Target, the HTH-type transcriptional activator RclR from Lachnospiraceae (possibly just one domain): MISELAAAYLSERECFRVFQDCLHMTPVEYLKSYRLQIACQMLAKGNEPVTVIGSACGLGSSSYFGKVFRAYTHCTPTEYRKKWKD

Starting antibody Fv, numbered sequentially along each chain: VH: DVQLQESGPGLVKPSQSLSLTCSVTGYSITGGYDWSWIRQFPGNKLEWMGYIGYDGDTDFNPSLKSRFSITRDTSKNQFFLKLNSVTTEDTATYYCTRYRFLLGTLEFWGQGTSVTVSS VL: DIQLTQTTSSLSASLGDRVTISCRASQDVIRELNWYQQKPDGTVKLLIYYASMLQSGVPSRFTASGSGRDYSLAISNLEQEDIATYFCQQDGSFLITFGGGTKLEIK

A model of the two together, with the target as the first chain:
């Protein structure tokens, strides 16, 4: 599971952090962390414009998505795509 | 069991720097949450000042510009604020809090420390 | 910046009453709206998160609802310990902001 998520463009540290958070999370937090994982996959493997990924993942507007994505990954969605897009 | 406690001077002269300490017990400040400073002005207005993350990353309210910083001492489980060039408009009660970023909540608050900026 | 407006700055009610406190955002905050209780001694406690979820340890007589720009907190069966100022807070944009507060008094 953690190795597979690392291969899906999350750092091994970020994958571990997500699972530790899931052990001690509210349902709202768990859902958001899952949606952020999907957003990472879409940024790395998909071609959807960054401006629509937040709403496509159920993470609200581009403004809110940018806030929580940066807090989660320590980079912007645009920076993440540039770094990890294959 | 998570507790936060603010400490520092209650009176600071204009143009000096304000320094406050938040002492945390019951949870490590490197343990996966963010640590914020909030202030409450006379008249009850609350203002978020900024945070320092479990990893040392910081972000600040743009209204404070370059006057404000947050640092930490992980060995003492403490984090600090420094506000430079204070004026009477910085008179407020200062709170430290634990910020739970996925939930967007300020989950635990210290008791608050009153700071007056006066000559 | 998202402004939060609590149009009622103070309320007076009797023990046992039900009161409702409103919070309106200047733009949609997508249920990223929380409620806090500040007691007269200055202590602050989280009551409600994500518009309607009750924080652990908070009595069930506190309820909340809302979506988009309009949110409310309701307190049923008012008790003496409910004397406090209630604040809404949003996390739906970059900058965290708070409402101006609603002070509740028991007459």
């Amino acid at each position: 599971m953690i190795s597979e998520l690392a291969a899906a463009y999350l750092s091994e540290r970020e994958c571990f952090r997500v699972f530790q958070d899931c052990l001690h999370m509210t349902p709202v937090e768990y859902l958001k962390s899952y949606r952020l994982q999907i957003a990472c996959q879409m940024l790395a493997k998909g071609n959807e414009p960054v401006t629509v990924i937040g709403s496509a993942c159920g993470l609200g507007s581009s403004s809110y998505f940018g806030k929580v994505f940066r807090a989660y990954t320590h980079c912007t969605p645009t920076e993440y795509r540039k770094k990890w897009k294959d | 069991d998570v507790q936060l406690q603010e400490s520092g001077p209650g009176l600071v002269k204009p143009s000096q720097s304000l320094s406050l300490t938040c002492s945390v017990t019951g949870y490590s400040i490197t343990g996966g949450y963010d640590w914020s400073w909030i202030r409450q002005f006379p008249g009850n207005k609350l203002e978020w000042m900024g945070y320092i993350g479990y990893d040392g990353d910081t972000d600040f309210n743009p209204s404070l510009k370059s006057r404000f910083s947050i640092t930490r001492d992980t060995s003492k489980n403490q984090f600090f604020l420094k506000l430079n060039s204070v004026t009477t408009e910085d008179t407020a009660t200062y709170y430290c809090t634990r910020y739970r970023f996925l939930l967007g909540t300020l989950e635990f608050w210290g008791q608050g420390t009153s700071v007056t900026v006066s000559s | 910046d998202i402004q939060l407006t609590q149009t009622t700055s103070s309320l007076s009610a009797s023990l046992g009453d039900r009161v409702t406190i409103s919070c309106r955002a200047s733009q949609d905050v997508i249920r990223e709206l929380n409620w806090y209780q500040q007691k007269p001694d200055g202590t602050v406690k989280l009551l409600i998160y994500y518009a309607s979820m009750l924080q652990s340890g908070v009595p069930s007589r506190f309820t909340a609802s809302g979506s988009g720009r309009d949110y409310s907190l309701a307190i049923s069966n008012l008790e003496q310990e409910d004397i406090a100022t209630y604040f809404c807070q949003q996390d739906g944009s970059f900058l965290i902001t708070f409402g101006g507060g609603t002070k509740l008094e028991i007459k």

The site is largely helical. It includes the target's Val28, Glu29 and Lys32 in one stretch, and Tyr64, Lys67 and Ala71 in another, with loop residues such as Thr26 and His74 alongside. All structures and outcomes here are model predictions, and experiments might show something different.

The first trial, arginine in place of heavy-chain Gly32 and threonine in place of heavy-chain Asp55, yields a binder predicted to grip more firmly than the starting design. In CDR-H2, Thr55 trades a hydrogen bond to the target's His74 for packing against it, which may suit its small, branched side chain. Arg32, like the glycine, makes no lasting contact. Light-chain Phe94 also gains a backbone hydrogen bond to the target's Lys67. Both mutations carry forward, with the credit unresolved.

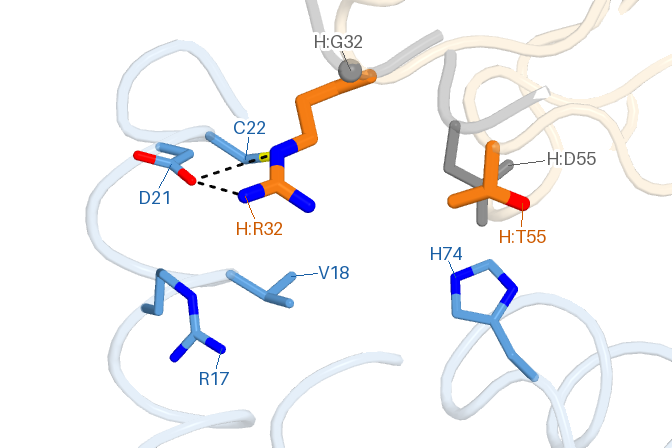
Heavy-chain Arg32 and Thr55 with the target's Arg17, Asp21 and His74; old side chains are gray, new ones orange and target residues blue. In every panel, a dashed line is a polar contact in that particular model; the text goes by what most predictions agree on, which may be fewer bonds.

Once lysine in place of heavy-chain Tyr54 and alanine in place of light-chain Gly92 are introduced, the predicted interaction stays about the same. Both positions are marginal: Tyr54 only grazes the target's His74, while lysine finds no steady partner, and Ala92 brushes the target's Tyr64 much as glycine does. Light-chain Phe94 loses its backbone bond without obvious cost. Neither mutation is kept.

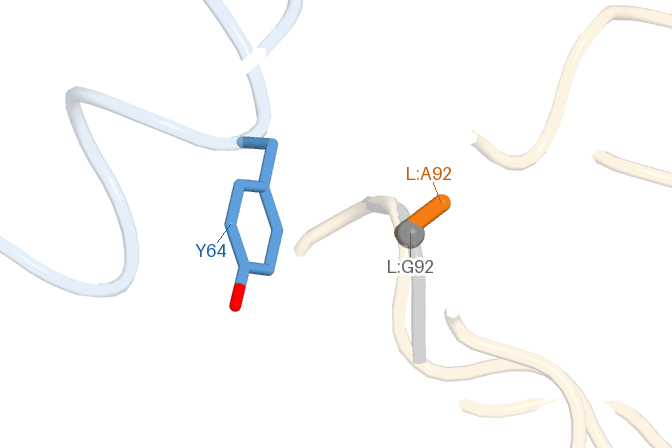
Alanine in place of light-chain Gly92 near the target's Tyr64, with the old binder overlaid on the new pose.

With asparagine in place of light-chain Glu32 and leucine in place of light-chain Tyr50, predicted binding is looser than in the best design so far. Glu32, in CDR-L1, forms a salt bridge with the target's Lys32 and a hydrogen bond to its Tyr64. The shorter, neutral asparagine loses both and merely packs on Tyr64, which light-chain Ile30 stops doing. Leu50 still rests on the target's Val28, so I suspect the lost polar contacts.

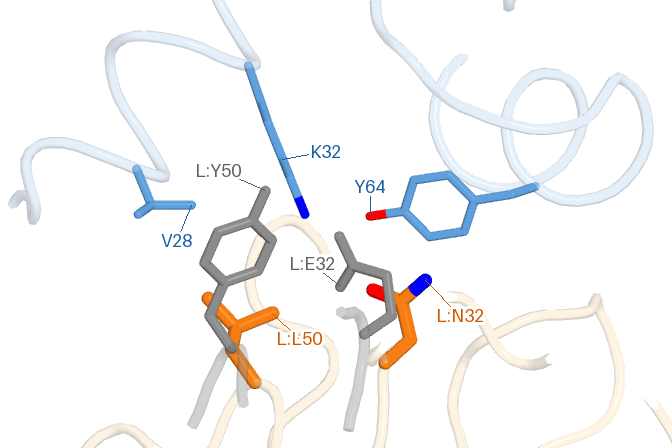
Light-chain Asn32 and Leu50 with the target's Val28, Lys32 and Tyr64.

Leucine in place of light-chain Tyr49, plus tyrosine in place of light-chain Phe94, should make the binder stick less tightly. Tyr49 is a framework residue that skims the target's Thr26 and Val28, and leucine loses that touch. In CDR-L3, Tyr94 gives up the backbone bond to the target's Lys67. Since that bond also vanishes harmlessly in the second trial, it is probably not the whole explanation.

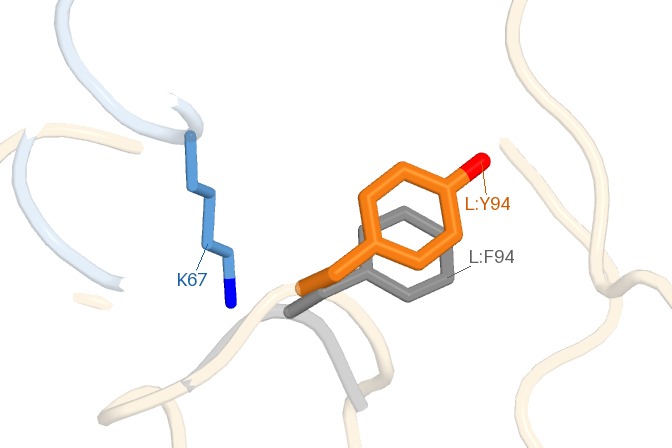
Tyrosine in place of light-chain Phe94 beside the target's Lys67.

Histidine in place of heavy-chain Tyr99 and leucine in place of light-chain Tyr49 yield a binder expected to grip far less firmly. No reliable pose emerges. Tyr99, in CDR-H3, hardly reaches the target's Lys67, so direct contacts don't explain a drop this large. These tyrosines might instead support the binding loops.

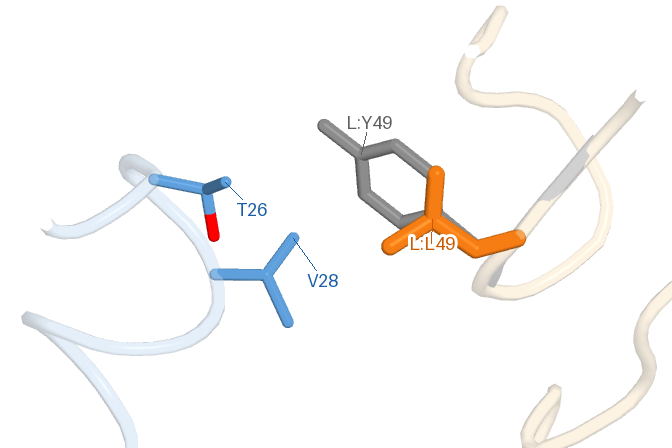
Leucine in place of light-chain Tyr49 near the target's Thr26 and Val28, with the variant overlaid on the earlier pose.

When valine goes in place of heavy-chain Thr58 and threonine in place of light-chain Tyr50, the modelled interaction is essentially unchanged. Position 58 only brushes the target's Arg70 either way. In CDR-L2, Thr50 still packs on the target's Val28, suggesting that this contact needs no aromatic ring. The best design so far stands.

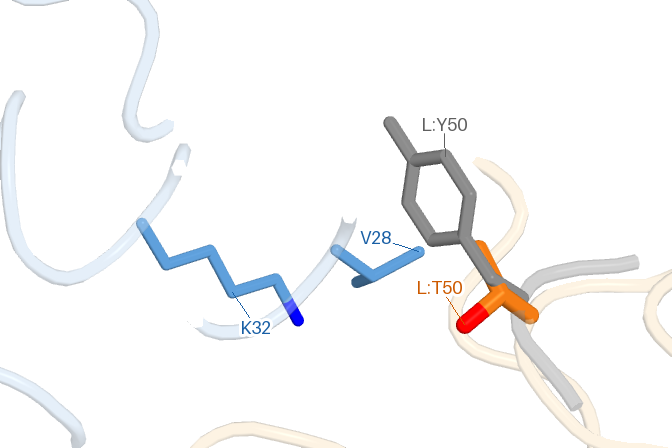
Threonine in place of light-chain Tyr50 with the target's Val28 and Lys32.

Tyrosine in place of heavy-chain Thr55 and methionine in place of heavy-chain Phe101 leave predicted binding on par with the best design so far. Tyr55 packs on the target's His74, as threonine does. In CDR-H3, flexible Met101 keeps the target's Ala71 but exchanges its Tyr72 for Lys67. Heavy-chain Leu102 adds packing on the target's Lys32, and light-chain Phe94 a backbone bond to its Ser63. The extra contacts bring no net gain, and the pair is dropped.

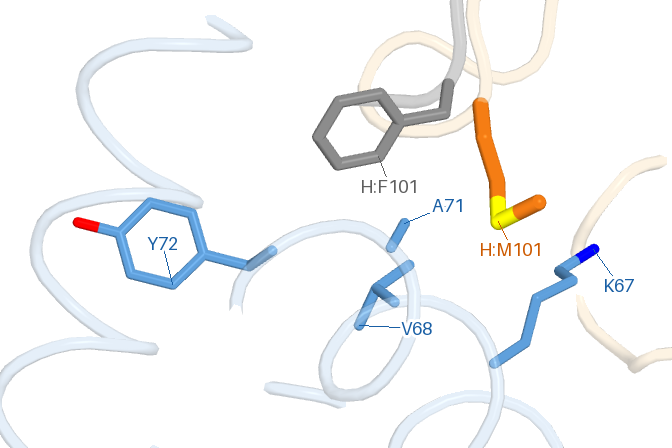
Methionine in place of heavy-chain Phe101 among the target's Lys67, Val68, Ala71 and Tyr72.

Phenylalanine in place of heavy-chain Tyr54, arginine in place of heavy-chain Leu102 and phenylalanine in place of light-chain Tyr50 are predicted to make the binder stick much less tightly. The complex cannot be placed with confidence. Leu102 normally packs on the target's Glu29 and hydrogen-bonds through its backbone to the target's Lys32. A long, positive side chain beside that lysine is my main suspect, as each tyrosine loses only a hydroxyl.

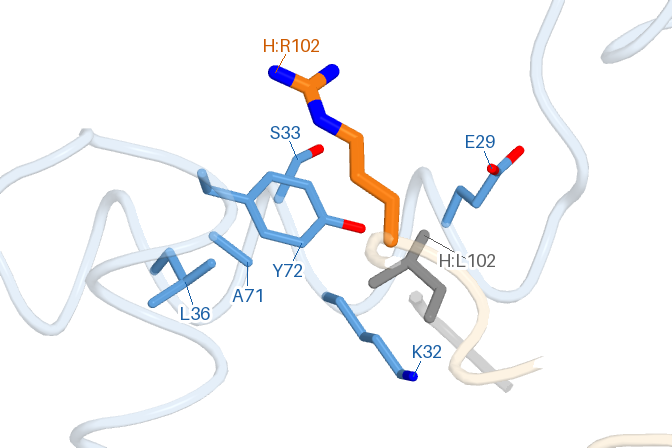
Arginine in place of heavy-chain Leu102 near the target's Glu29, Lys32 and Leu36.

Glycine in place of heavy-chain Asp59 and valine in place of light-chain Asp91 yield a far weaker predicted grip. Asp59, in CDR-H2, pairs with the target's Arg70, and Asp91, in CDR-L3, with its Lys67. Neither replacement can form a salt bridge, and no dependable pose remains. Charge pairing seems important on this basic patch, though the two losses cannot be separated.

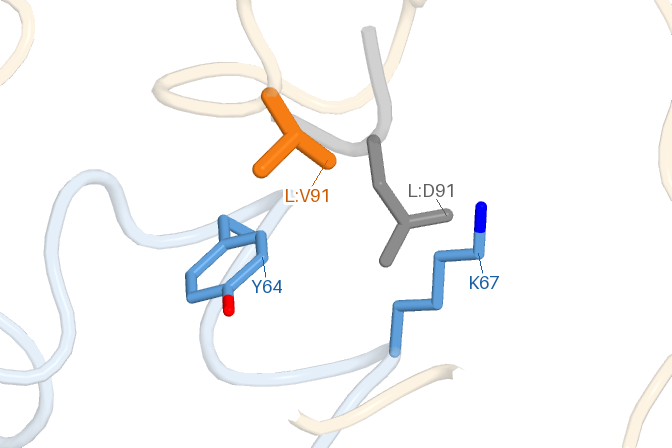
Valine in place of light-chain Asp91 beside the target's Tyr64 and Lys67.

Once lysine in place of heavy-chain Arg100 and arginine in place of light-chain Tyr49 are introduced, the computed interaction weakens sharply. The pose becomes uncertain. Arg100, in CDR-H3, forms a salt bridge with the target's Glu29. Lysine keeps the charge but lacks the broad guanidinium group that pairs so well with a carboxylate. Arg49 could equally be responsible, putting a charge near the target's nonpolar Val28.

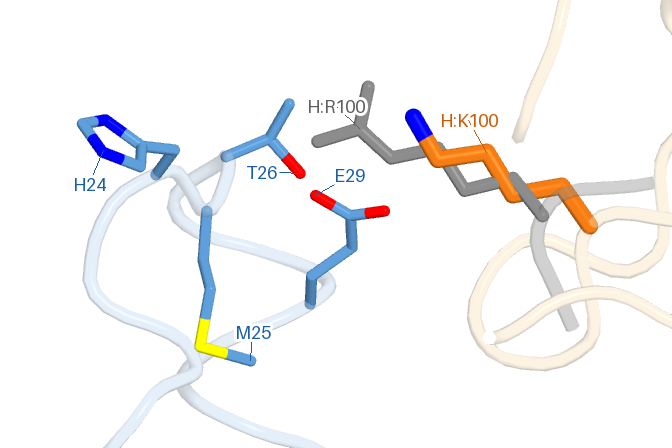
Lysine in place of heavy-chain Arg100 with the target's His24, Thr26 and Glu29.

With serine in place of heavy-chain Arg32, arginine in place of light-chain Tyr49 and arginine in place of light-chain Ser93, predicted binding is far looser. There is no trustworthy pose to inspect. Arg32 has no stable contact to lose, but Ser93 makes a backbone hydrogen bond to the target's Lys67, which could repel an arginine. Tyr49 is also gone again.

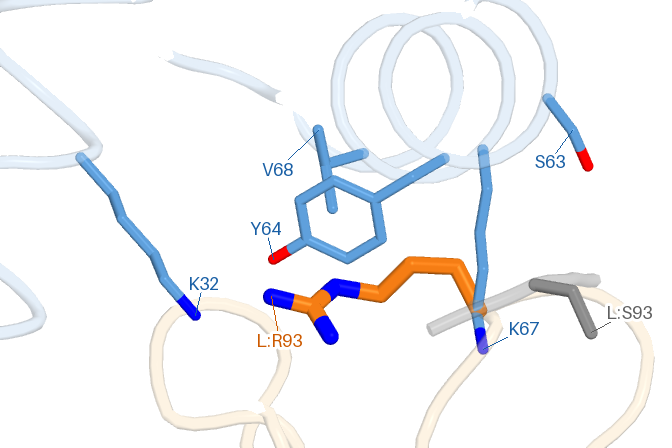
Arginine in place of light-chain Ser93 near the target's Tyr64 and Lys67, with the variant overlaid on the earlier pose.

Threonine in place of heavy-chain Tyr99, together with threonine in place of light-chain Ile30, is expected to make the binder stick far less tightly. No convincing pose is found. Ile30, in CDR-L1, packs on the target's Tyr64, and threonine offers that ring less nonpolar surface. This is also a second large drop involving Tyr99, consistent with a structural role.

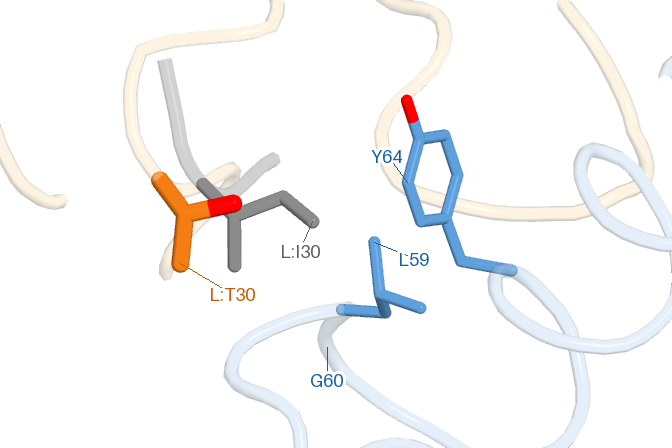
Threonine in place of light-chain Ile30 near the target's Leu59, Gly60 and Tyr64.

Three heavy-chain mutations, lysine in place of Arg100 and isoleucine in place of both Leu102 and Leu103, yield a binder predicted to grip much less firmly. The placement is again unreliable. Leu103 normally packs on the target's Val28 and Glu29, and Leu102 on Glu29. Isoleucine is similarly hydrophobic but branches nearer the backbone, which might distort CDR-H3. Lys100 is just as plausible a cause.

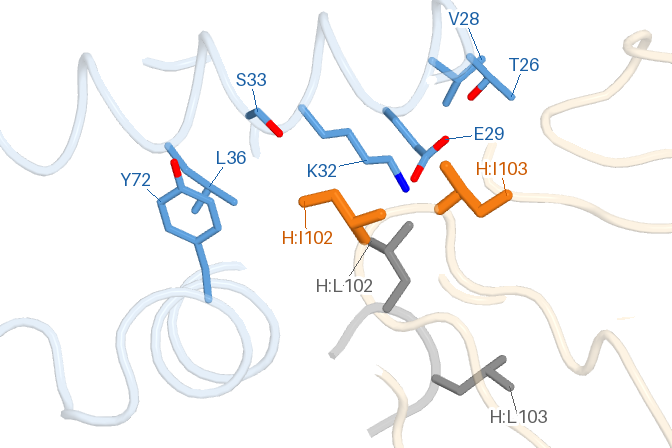
Heavy-chain Ile102 and Ile103 with the target's Val28, Glu29 and Lys32.

Once aspartate is introduced in place of both heavy-chain Arg32 and heavy-chain Tyr54, the predicted interaction weakens. The contacts don't explain it: position 32 still has no steady partner, and position 54 still grazes the target's His74. Longer-range repulsion from the target's Asp21 is one guess.

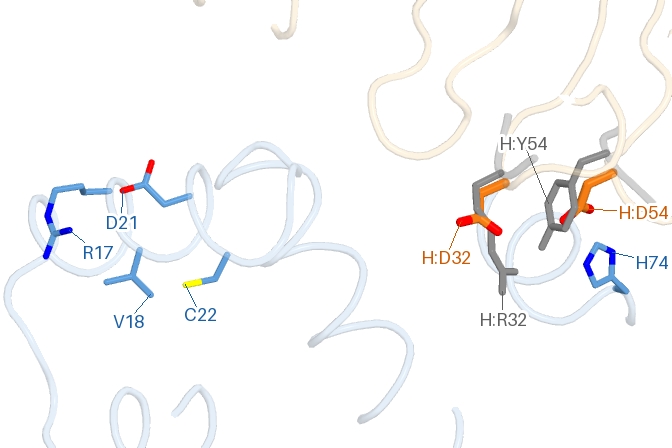
Heavy-chain Asp32 and Asp54 with the target's Arg17, Asp21 and His74.

With phenylalanine in place of light-chain Ile30 and glutamate in place of light-chain Phe94, predicted binding is tighter than in the best design so far. Phe30 packs on the target's Gly60 and Ser61 instead of Tyr64, and such small residues plausibly leave room for a flat ring. Glu94's backbone bonds to the target's Ser63 rather than Lys67, while light-chain Asp91 gains a backbone bond to Lys67. An acid may suit that lysine's surroundings, although Glu94 forms no salt bridge. Both mutations carry forward.

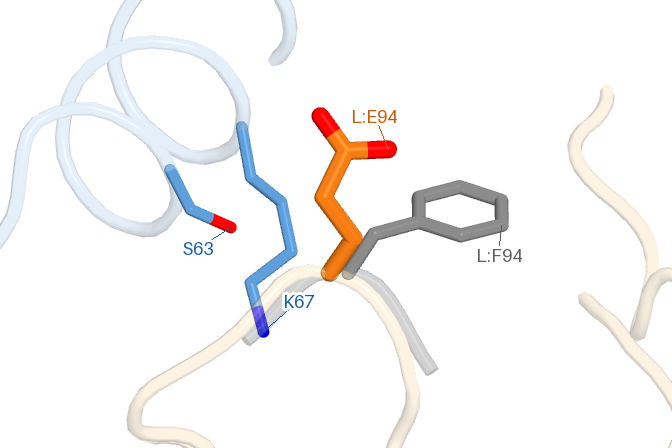
Glutamate in place of light-chain Phe94 beside the target's Ser63 and Lys67.

Isoleucine in place of heavy-chain Phe101, glutamate in place of light-chain Met53 and aspartate in place of light-chain Glu94 should make the binder stick more tightly still. Ile101 packs on the target's Lys67 and Ala71, leaving Tyr72, and heavy-chain Leu102 shifts its packing from the target's Glu29 to Val68, a better hydrophobic match. Asp94 rests against the target's Ser63 without the backbone bond, and position 53 still only skims its Val28. Met101 makes the same contacts as Ile101 without a gain, so that switch alone may not be the reason. All three are kept.

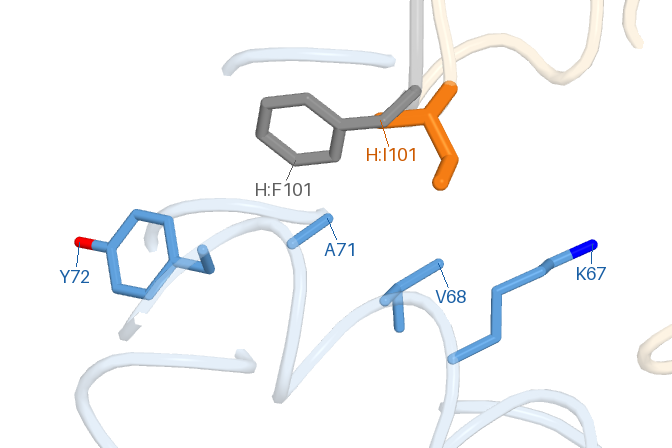
Isoleucine in place of heavy-chain Phe101 among the target's Lys67, Val68, Ala71 and Tyr72.

Proline in place of heavy-chain Ile101 and isoleucine in place of light-chain Phe30 yield a binder predicted to grip less firmly than the best design so far. Pro101 keeps the target's Ala71 but loses Lys67, and it constrains the loop's backbone. Ile30 returns to the target's Tyr64, abandoning Gly60 and Ser61. Either could account for the decline, and neither is kept.

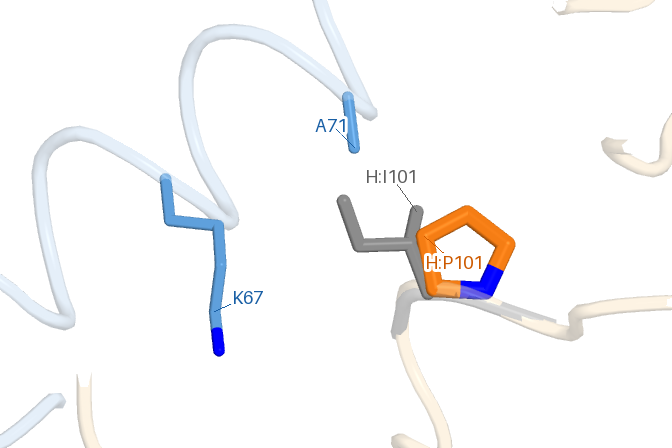
Proline in place of heavy-chain Ile101 with the target's Lys67 and Ala71.

The best design overall carries heavy-chain Arg32, Thr55 and Ile101 with light-chain Phe30, Glu53 and Asp94. It is predicted to bind far better than the start, with moderate confidence in the interface.

Its sequence: VH: DVQLQESGPGLVKPSQSLSLTCSVTGYSITGRYDWSWIRQFPGNKLEWMGYIGYTGDTDFNPSLKSRFSITRDTSKNQFFLKLNSVTTEDTATYYCTRYRILLGTLEFWGQGTSVTVSS VL: DIQLTQTTSSLSASLGDRVTISCRASQDVFRELNWYQQKPDGTVKLLIYYASELQSGVPSRFTASGSGRDYSLAISNLEQEDIATYFCQQDGSDLITFGGGTKLEIK

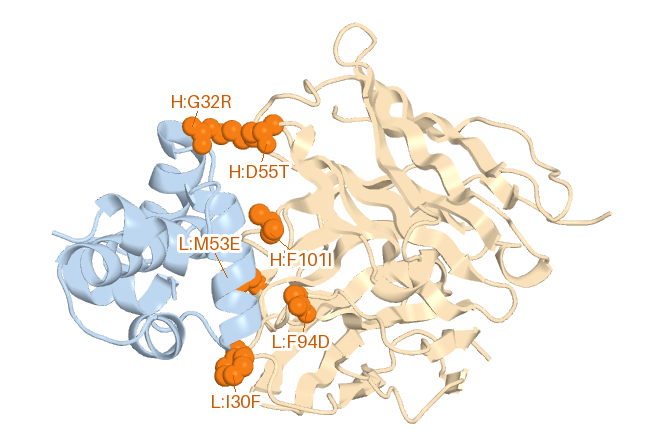
The final complex, with the target pale blue, the binder pale orange and side chains that differ from the start as orange spheres.

For this target, the predictions favor matched charges around a nonpolar CDR-H3 tip. Keep heavy-chain Arg100 for the target's Glu29, light-chain Glu32 for its Lys32 and Tyr64, and light-chain Asp91 for its Lys67, which light-chain Ser93 also holds through the backbone. Aliphatic side chains at heavy-chain 101 to 103 cover the target's Ala71, Val68 and Val28. The best combination also has an aromatic at light-chain 30 over the target's Gly60 and Ser61, and an acid at light-chain 94 by its Ser63. Light-chain 50 and heavy-chain 55 allow some variety.

The predictions argue against removing the salt-bridging acids, adding arginine near the target's lysines, or putting lysine at heavy-chain 100 or proline at 101. Replacing heavy-chain Tyr99 or light-chain Tyr49 also fares poorly every time, despite their faint contacts. No mutation is tested alone, so each of these preferences is an inference from combinations.